User: The target is the head-tail adaptor protein from Nitrobacteraceae.

Target sequence: MIDPGRLNTRLTLETPVESGDGQGGVVRSFAPQNVVWAQLAPRAAREGVTADADGAVLRITITLRGGVALTRAHRLVDGARIYRIIAWRERDHGALIEIDAELHQSPSS

Starting binder: SNEKKYIRIIIKELKKILKQIEIIEEILWEKIQKAKKEGNYKEQKKLEEKYHKFNELYIDILKTIKILKALL

Co-folded model of the target and the binder:
């Protein structure tokens, strides 16, 4: 299983926010909520991952420490890497959260 | 009950400790990034081992909090 000492990837948990666009409308975006420490294990090691050069979507298993309240509206971010949360479950009696995620990488900054 | 009051106090103190560990981990991360930028592999490895030990401690404290909550 996951070695807790190997949660060595720093991600930002982001929450959705809405803000005004200055013209009476609303912009939906994300704001940083907190930093989380994670282990990433690409499910892409399984041959079923479909990707192309310009729009690669990879399945990633992300393991976090417990005590984080997740929703499907949250996302995890590392620079240009955006991890969409598909599903999650508690592991190790709630000390860990195992997340099924999809990696979306923006082709530009 | 009276014992449950003290259990809640212990949980609250443990949560404060978790916050302090989070601060330590951020400090270590910044130092690790600096060591990487400077090419100081030996210092980087030393700092990474400290980080791993604090992460293990963090997980153990989370498990301890879970046990205490089950006693409420």
């Amino acid at each position: 299983m996951i070695d807790p000492g190997r949660l060595n990837t720093r991600l930002t948990l982001e929450t959705p926010v809405e803000s005004g666009d200055g013209q009476g409308g609303v912009v939906r975006s994300f704001a940083p909520q907190n930093v989380v420490w994670a282990q990433l294990a690409p499910r892409a090691a399984r041959e079923g991952v479909t990707a192309d050069a310009d729009g690669a979507v990879l399945r990633i298993t992300i393991t976090l420490r417990g005590g984080v309240a997740l929703t499907r509206a949250h996302r995890l971010v590392d620079g240009a890497r955006i991890y969409r949360i598909i599903a999650w479950r508690e592991r190790d009696h709630g000390a860990l959260i195992e997340i099924d995620a999809e990696l979306h990488q923006s082709p530009s900054s | 009950s009276n014992e449950k009051k003290y259990i809640r106090i212990i949980i609250k103190e443990l949560k404060k400790i978790l916050k302090q560990i989070e601060i330590i981990e951020e400090i270590l991360w910044e130092k690790i990034q600096k060591a990487k930028k400077e090419g100081n592999y030996k210092e980087q490895k030393k700092l990474e081992e400290k980080y791993h030990k604090f992460n293990e401690l963090y997980i153990d404290i989370l498990k301890t909090i879970k046990i205490l909550k089950a006693l409420l």

Advisor: All structures and binding effects here are model predictions, so experiments might show something different.

User: Is the K63R+K66G candidate going to bind the target worse?

Advisor: No, it is predicted to bind far better, and becomes the template. Binder R63 keeps the salt bridge to target D92 and also packs against it. G66 gives up a backbone hydrogen bond to target H93, while binder I67 settles against that histidine and I59 reaches target L96. Neither mutation can be credited alone.

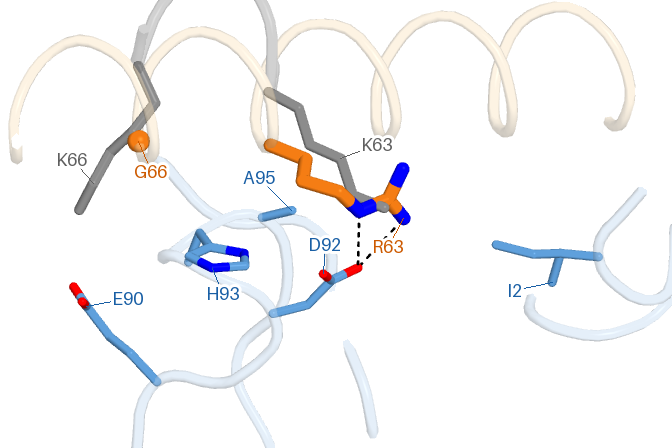
K63R+K66G beside target D92, H93 and A95, with old side chains gray, new ones orange and target residues blue. Each close-up shows one of several predicted models, with close polar atoms joined by dashes; the text follows the consensus of the predictions, so the two can differ.

User: After E56V+I59F, does binding go down?

Advisor: Yes, predicted binding drops sharply, with no reliable placement on the target. In the template, E56 has no stable partner, whereas I59 nestles against target L7, R65 and L96. Phenylalanine may be too bulky there, though valine could contribute.

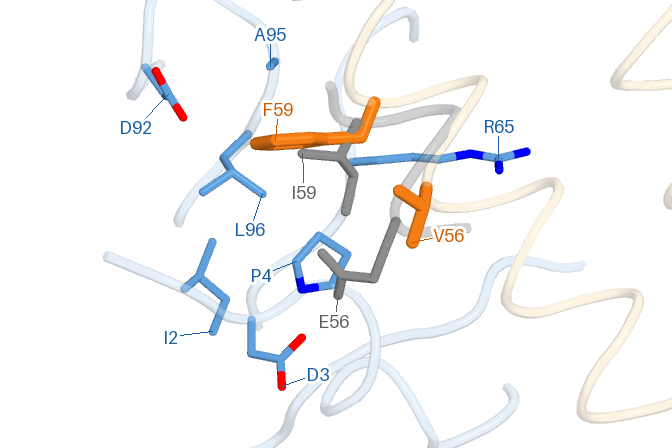
E56V+I59F near target D3, P4, R65 and L96.

User: What's the effect of I59R+L62V on binding, in brief?

Advisor: Strongly negative in the prediction, which finds no convincing complex. Binder I59 and L62 both lean on target R65, and L62 also meets target G66 and A95. Arginine might repel R65, and the shorter valine might leave a gap.

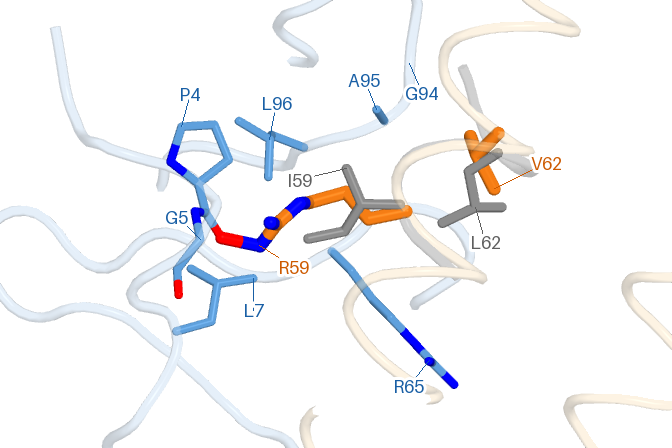
I59R+L62V near target L7, R65, A95 and L96.

User: Were the binder to carry N55Y, how would it fare against the template?

Advisor: Likely on par, so N55 stays. Its hydrogen bond to target R65 gives way to ring packing against target W37, Q39 and R65, and the binder shifts. The new packing may offset the lost bond.

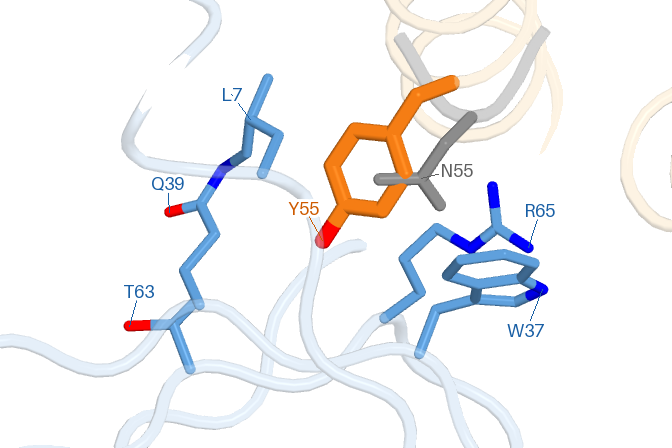
N55Y with target W37, Q39 and R65.

User: Is binding enhanced by G66T?

Advisor: No, it is predicted to diminish. Glycine only grazes target H93; threonine hydrogen-bonds to its backbone, as lysine did, but binder I67 loses its contact with H93. Having no side chain at 66 may let this target loop approach I67.

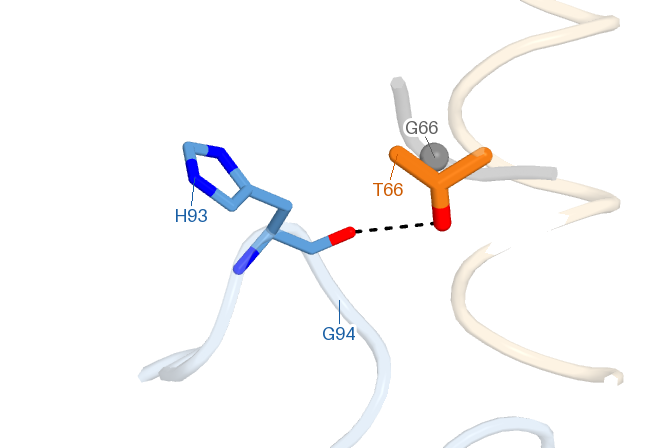
G66T beside target H93 and G94.

User: Does Y58K reduce binding?

Advisor: Yes, computed binding falls steeply, and no dependable pose emerges. Binder Y58 lies against target R65, so lysine would replace an aromatic surface suited to arginine with a potentially repelling charge.

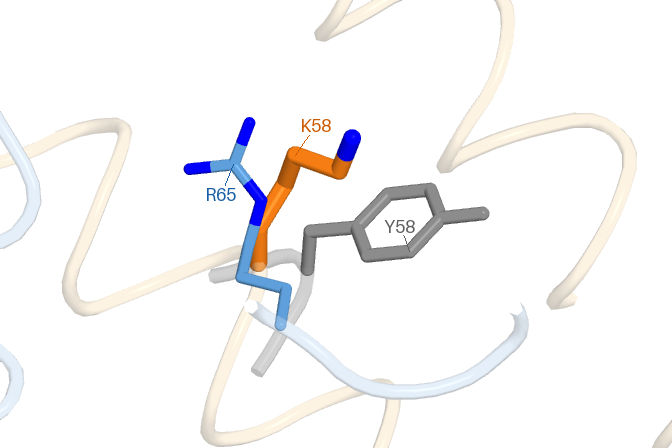
Y58K beside target R65.

User: Is Y58Q+R63Y going to bind worse?

Advisor: Yes, far worse by prediction, with the binder's placement uncertain. It removes both the ring against target R65 and the charge paired with target D92. Either loss could be responsible.

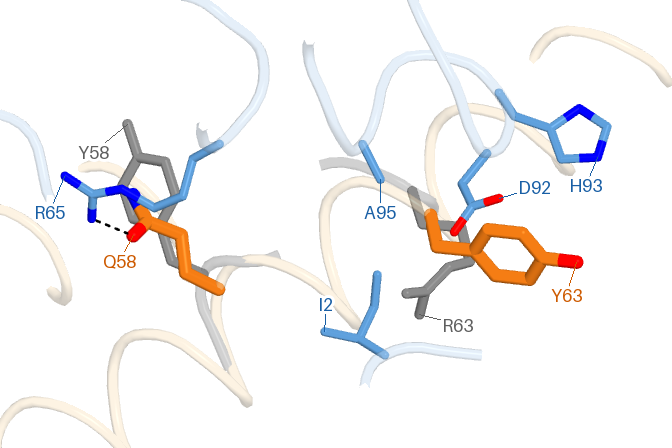
Y58Q+R63Y near target R65, D92 and H93.

User: After E56D, does binding go down?

Advisor: No, predicted binding goes up, and this candidate becomes the template. Where glutamate had no lasting contact, aspartate just brushes target G5, which explains little. The benefit may be indirect: binder E26 regains a salt bridge to target R10, and binder Y51 moves its hydrogen bond from target W37 to the L7 backbone.

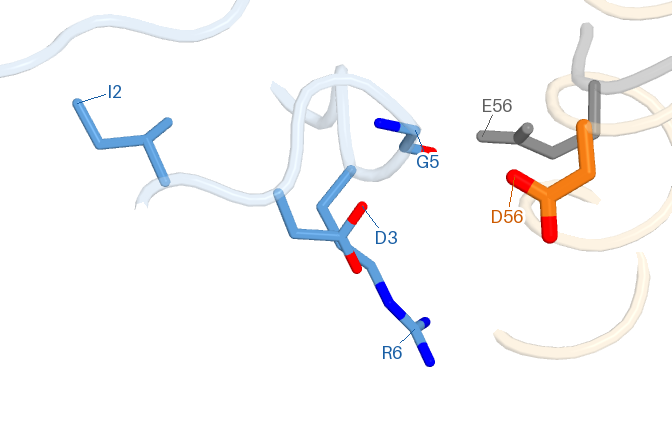
E56D near target D3, G5 and R6.

User: What's the effect of E49Y+L62N?

Advisor: Negative, as modelled. Binder position 49 loses only a glancing contact with target R6. N62 hydrogen-bonds to the backbone of target G66 but lacks leucine's contact with target R65. This patch may prefer a nonpolar side chain, although the mutations are not separated.

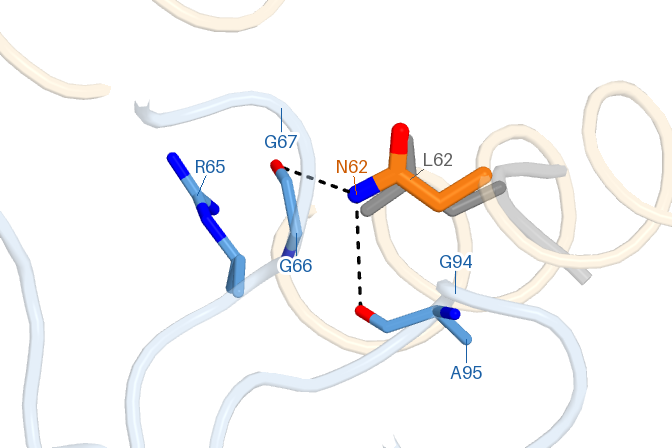
L62N with target R65, G66 and A95.

User: How would a binder carrying E25G fare?

Advisor: Likely far worse than the template. The salt bridge from binder E25 to target R65 disappears, and binder N55 comes away from target L7. Glycine may also destabilize the first helix.

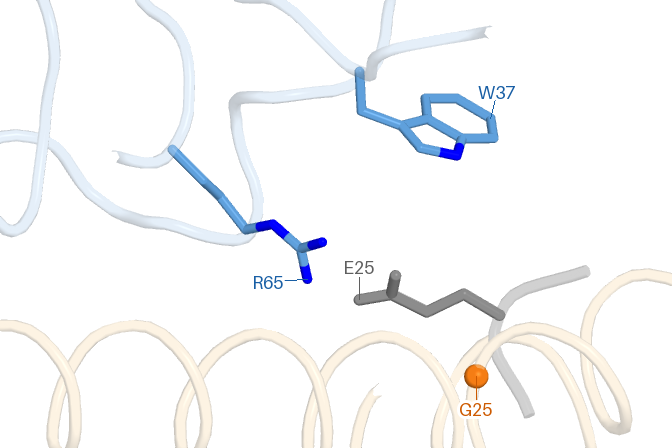
E25G near target W37 and R65.

User: Does Y51R enhance binding?

Advisor: Yes, binding is predicted to improve, and R51 joins the template. Like tyrosine, it rests on target W37 and hydrogen-bonds to the L7 backbone, but it also reaches the backbone of target R6. Binder H52 gains hydrogen bonds to target R6 and N8. Together these seem to outweigh having target R65's positive charge nearby.

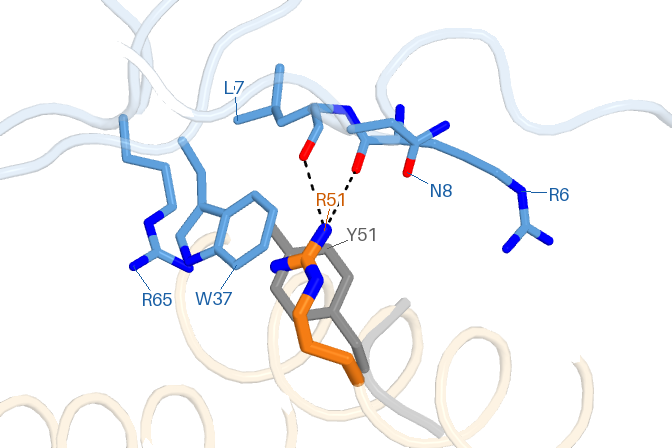
Y51R with target R6, L7, W37 and R65.

User: Does H52Q+N55L reduce binding?

Advisor: Yes, greatly, according to the prediction. Q52 loses the hydrogen bonds to target R6 and N8, and L55, unable to hydrogen-bond to target R65, moves onto target W37. The binder shifts, and its E25 abandons R65 for target R10. Disrupting the polar contacts around R65 is a plausible cause.

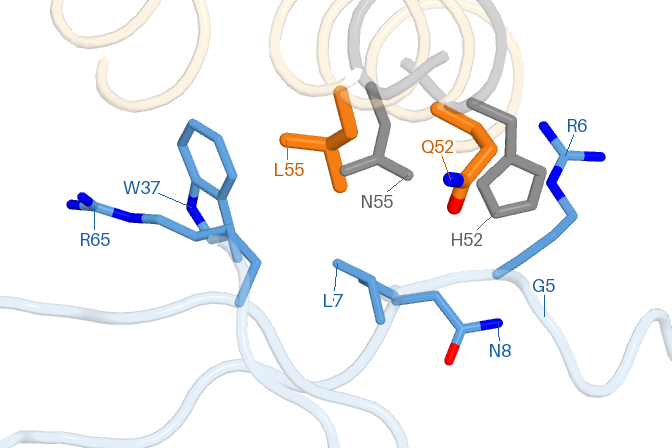
H52Q+N55L near target R6, N8, W37 and R65.

User: Will Y58R bind the target worse?

Advisor: Yes, it is expected to be much worse, with no trustworthy bound arrangement. As with lysine, a positive side chain replaces the ring against target R65, suggesting repulsion, lost packing or both.

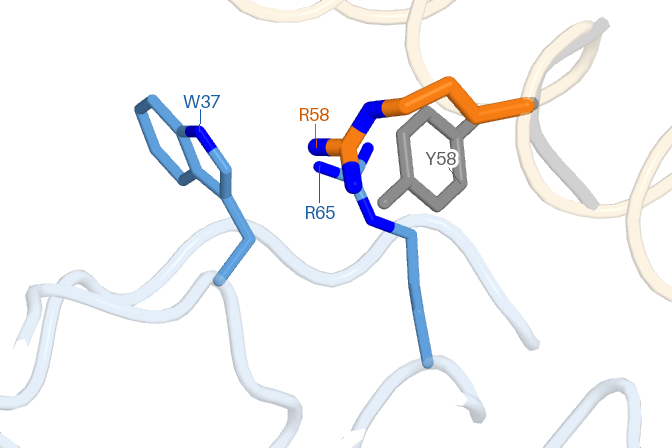
Y58R laid onto the template's pose, near target W37 and R65.

User: After H52Y, does binding fall?

Advisor: No, predicted binding stays level, and the template keeps H52. Tyrosine still contacts target R6 and N8 without histidine's hydrogen bonds, so those bonds appear dispensable.

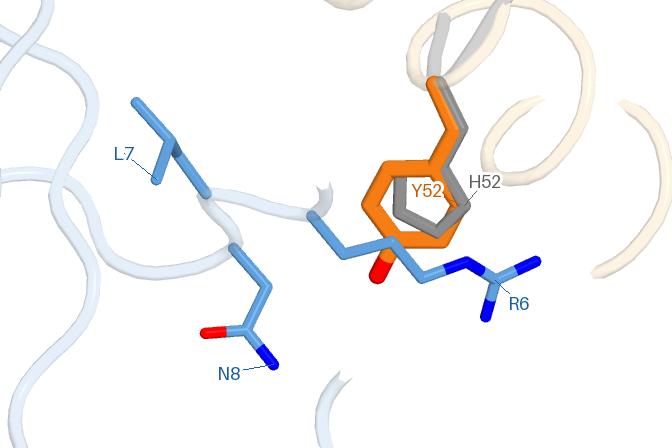
H52Y with target R6, L7 and N8.

User: What's the effect of Y58W?

Advisor: Negative, in the prediction. Tryptophan covers target R65 as tyrosine does, but binder L62 loses its contact with that arginine. A ring seems better tolerated than a positive charge, yet the larger one may crowd its neighbor.

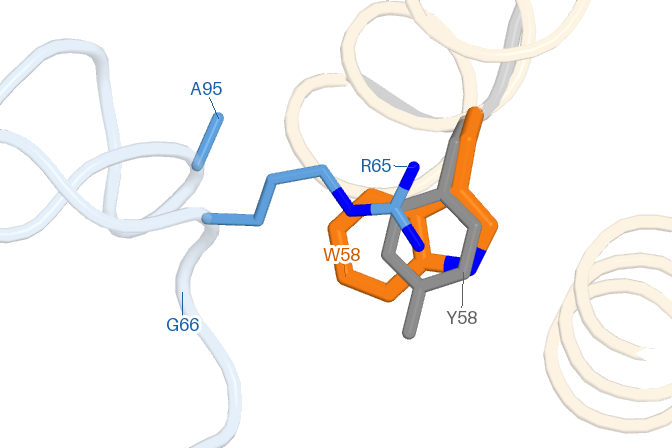
Y58W with target R65, G66 and A95.

User: Were the binder to carry E26Y, how would it compare?

Advisor: Likely level with the template, which stays unchanged. The salt bridge to target R10 goes and tyrosine finds no regular partner, suggesting that this charge pair contributes little.

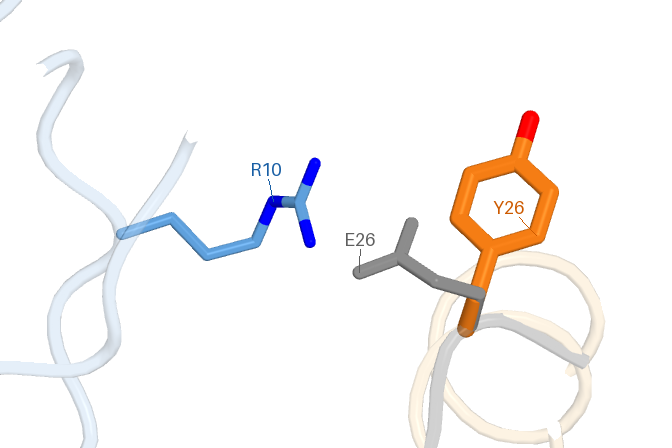
E26Y near target R10.

User: Is binding enhanced by N2Y+H52Q?

Advisor: No, computed binding is essentially unaltered, and neither mutation is kept. Binder position 2 makes no sustained contact either way, while Q52 loses histidine's hydrogen bonds but still touches target R6. This tolerance points to N55L as the likelier problem in H52Q+N55L.

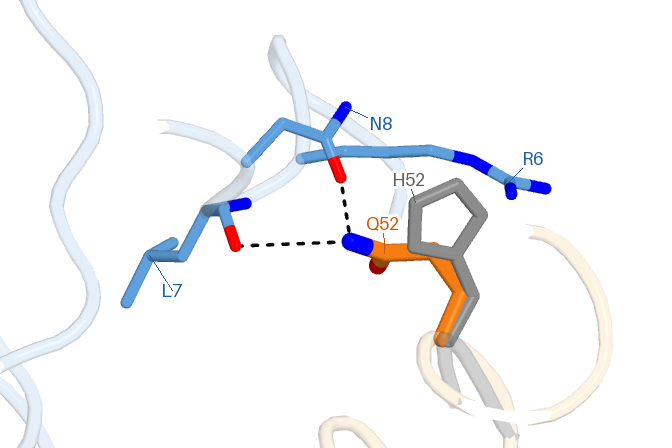
H52Q with target R6, L7 and N8.

User: Does H52N reduce binding?

Advisor: No, predicted binding holds, and the template stands. Asparagine merely skims target N8, where histidine engages both R6 and N8, again suggesting that position 52 is permissive.

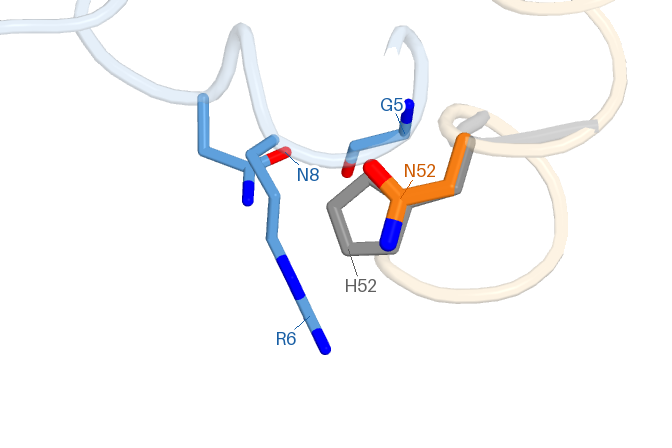
H52N near target G5, R6 and N8.

User: Is D56G+I67F going to bind worse?

Advisor: No, about equally by prediction, so it is not carried forward. Neither residue at binder position 56 holds on to the target, and phenylalanine meets target H93 as isoleucine does. Binder R51 and H52 lose their hydrogen bonds to target R6 at no apparent net cost, though opposing effects could be hidden.

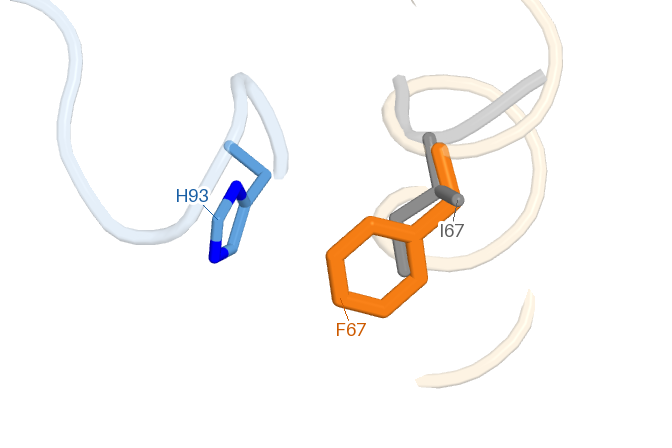
I67F beside target H93.

User: Which candidate is best overall, and what does this target want?

Advisor: The best carries Y51R+E56D+K63R+K66G and is predicted to bind far better than the start, with a confidently modelled interface.

Its sequence: SNEKKYIRIIIKELKKILKQIEIIEEILWEKIQKAKKEGNYKEQKKLEEKRHKFNDLYIDILRTIGILKALL

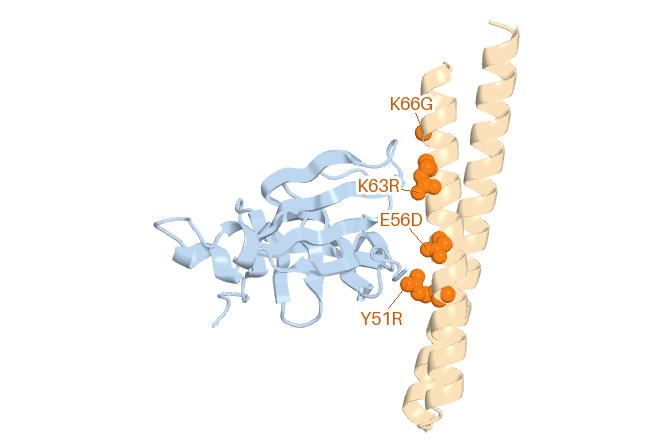
The whole final complex, with the target pale blue, the binder pale orange and the side chains of Y51R+E56D+K63R+K66G as orange spheres.

The predictions favor a binder that surrounds target R65: glutamate at 25 to pair with its charge, tyrosine at 58 to lie against it, and, judging from double mutations, aliphatic I59 and L62 to cover it and nearby target A95 and L96. Binder position 55 seems to need contact with R65 too, through asparagine's hydrogen bond or tyrosine's ring.

On one flank, they favor arginine at 51, bonding to the backbone of target R6 and L7. Binder W29 rests on target R10 and W37, but its importance is untested. On the other flank, they favor R63 together with G66, pairing R63 with target D92 while a hydrophobic residue at 67 meets target H93. Aspartate is preferred to glutamate at 56 despite little direct contact, and binder positions 26 and 52 tolerate the replacements tried.

The predictions argue against a positive charge or larger ring at 58, glycine at 25 and threonine at 66. Less certainly, since each comes with a second mutation, they disfavor leucine at 55, bulky or charged residues at 59, and shorter or polar ones at 62.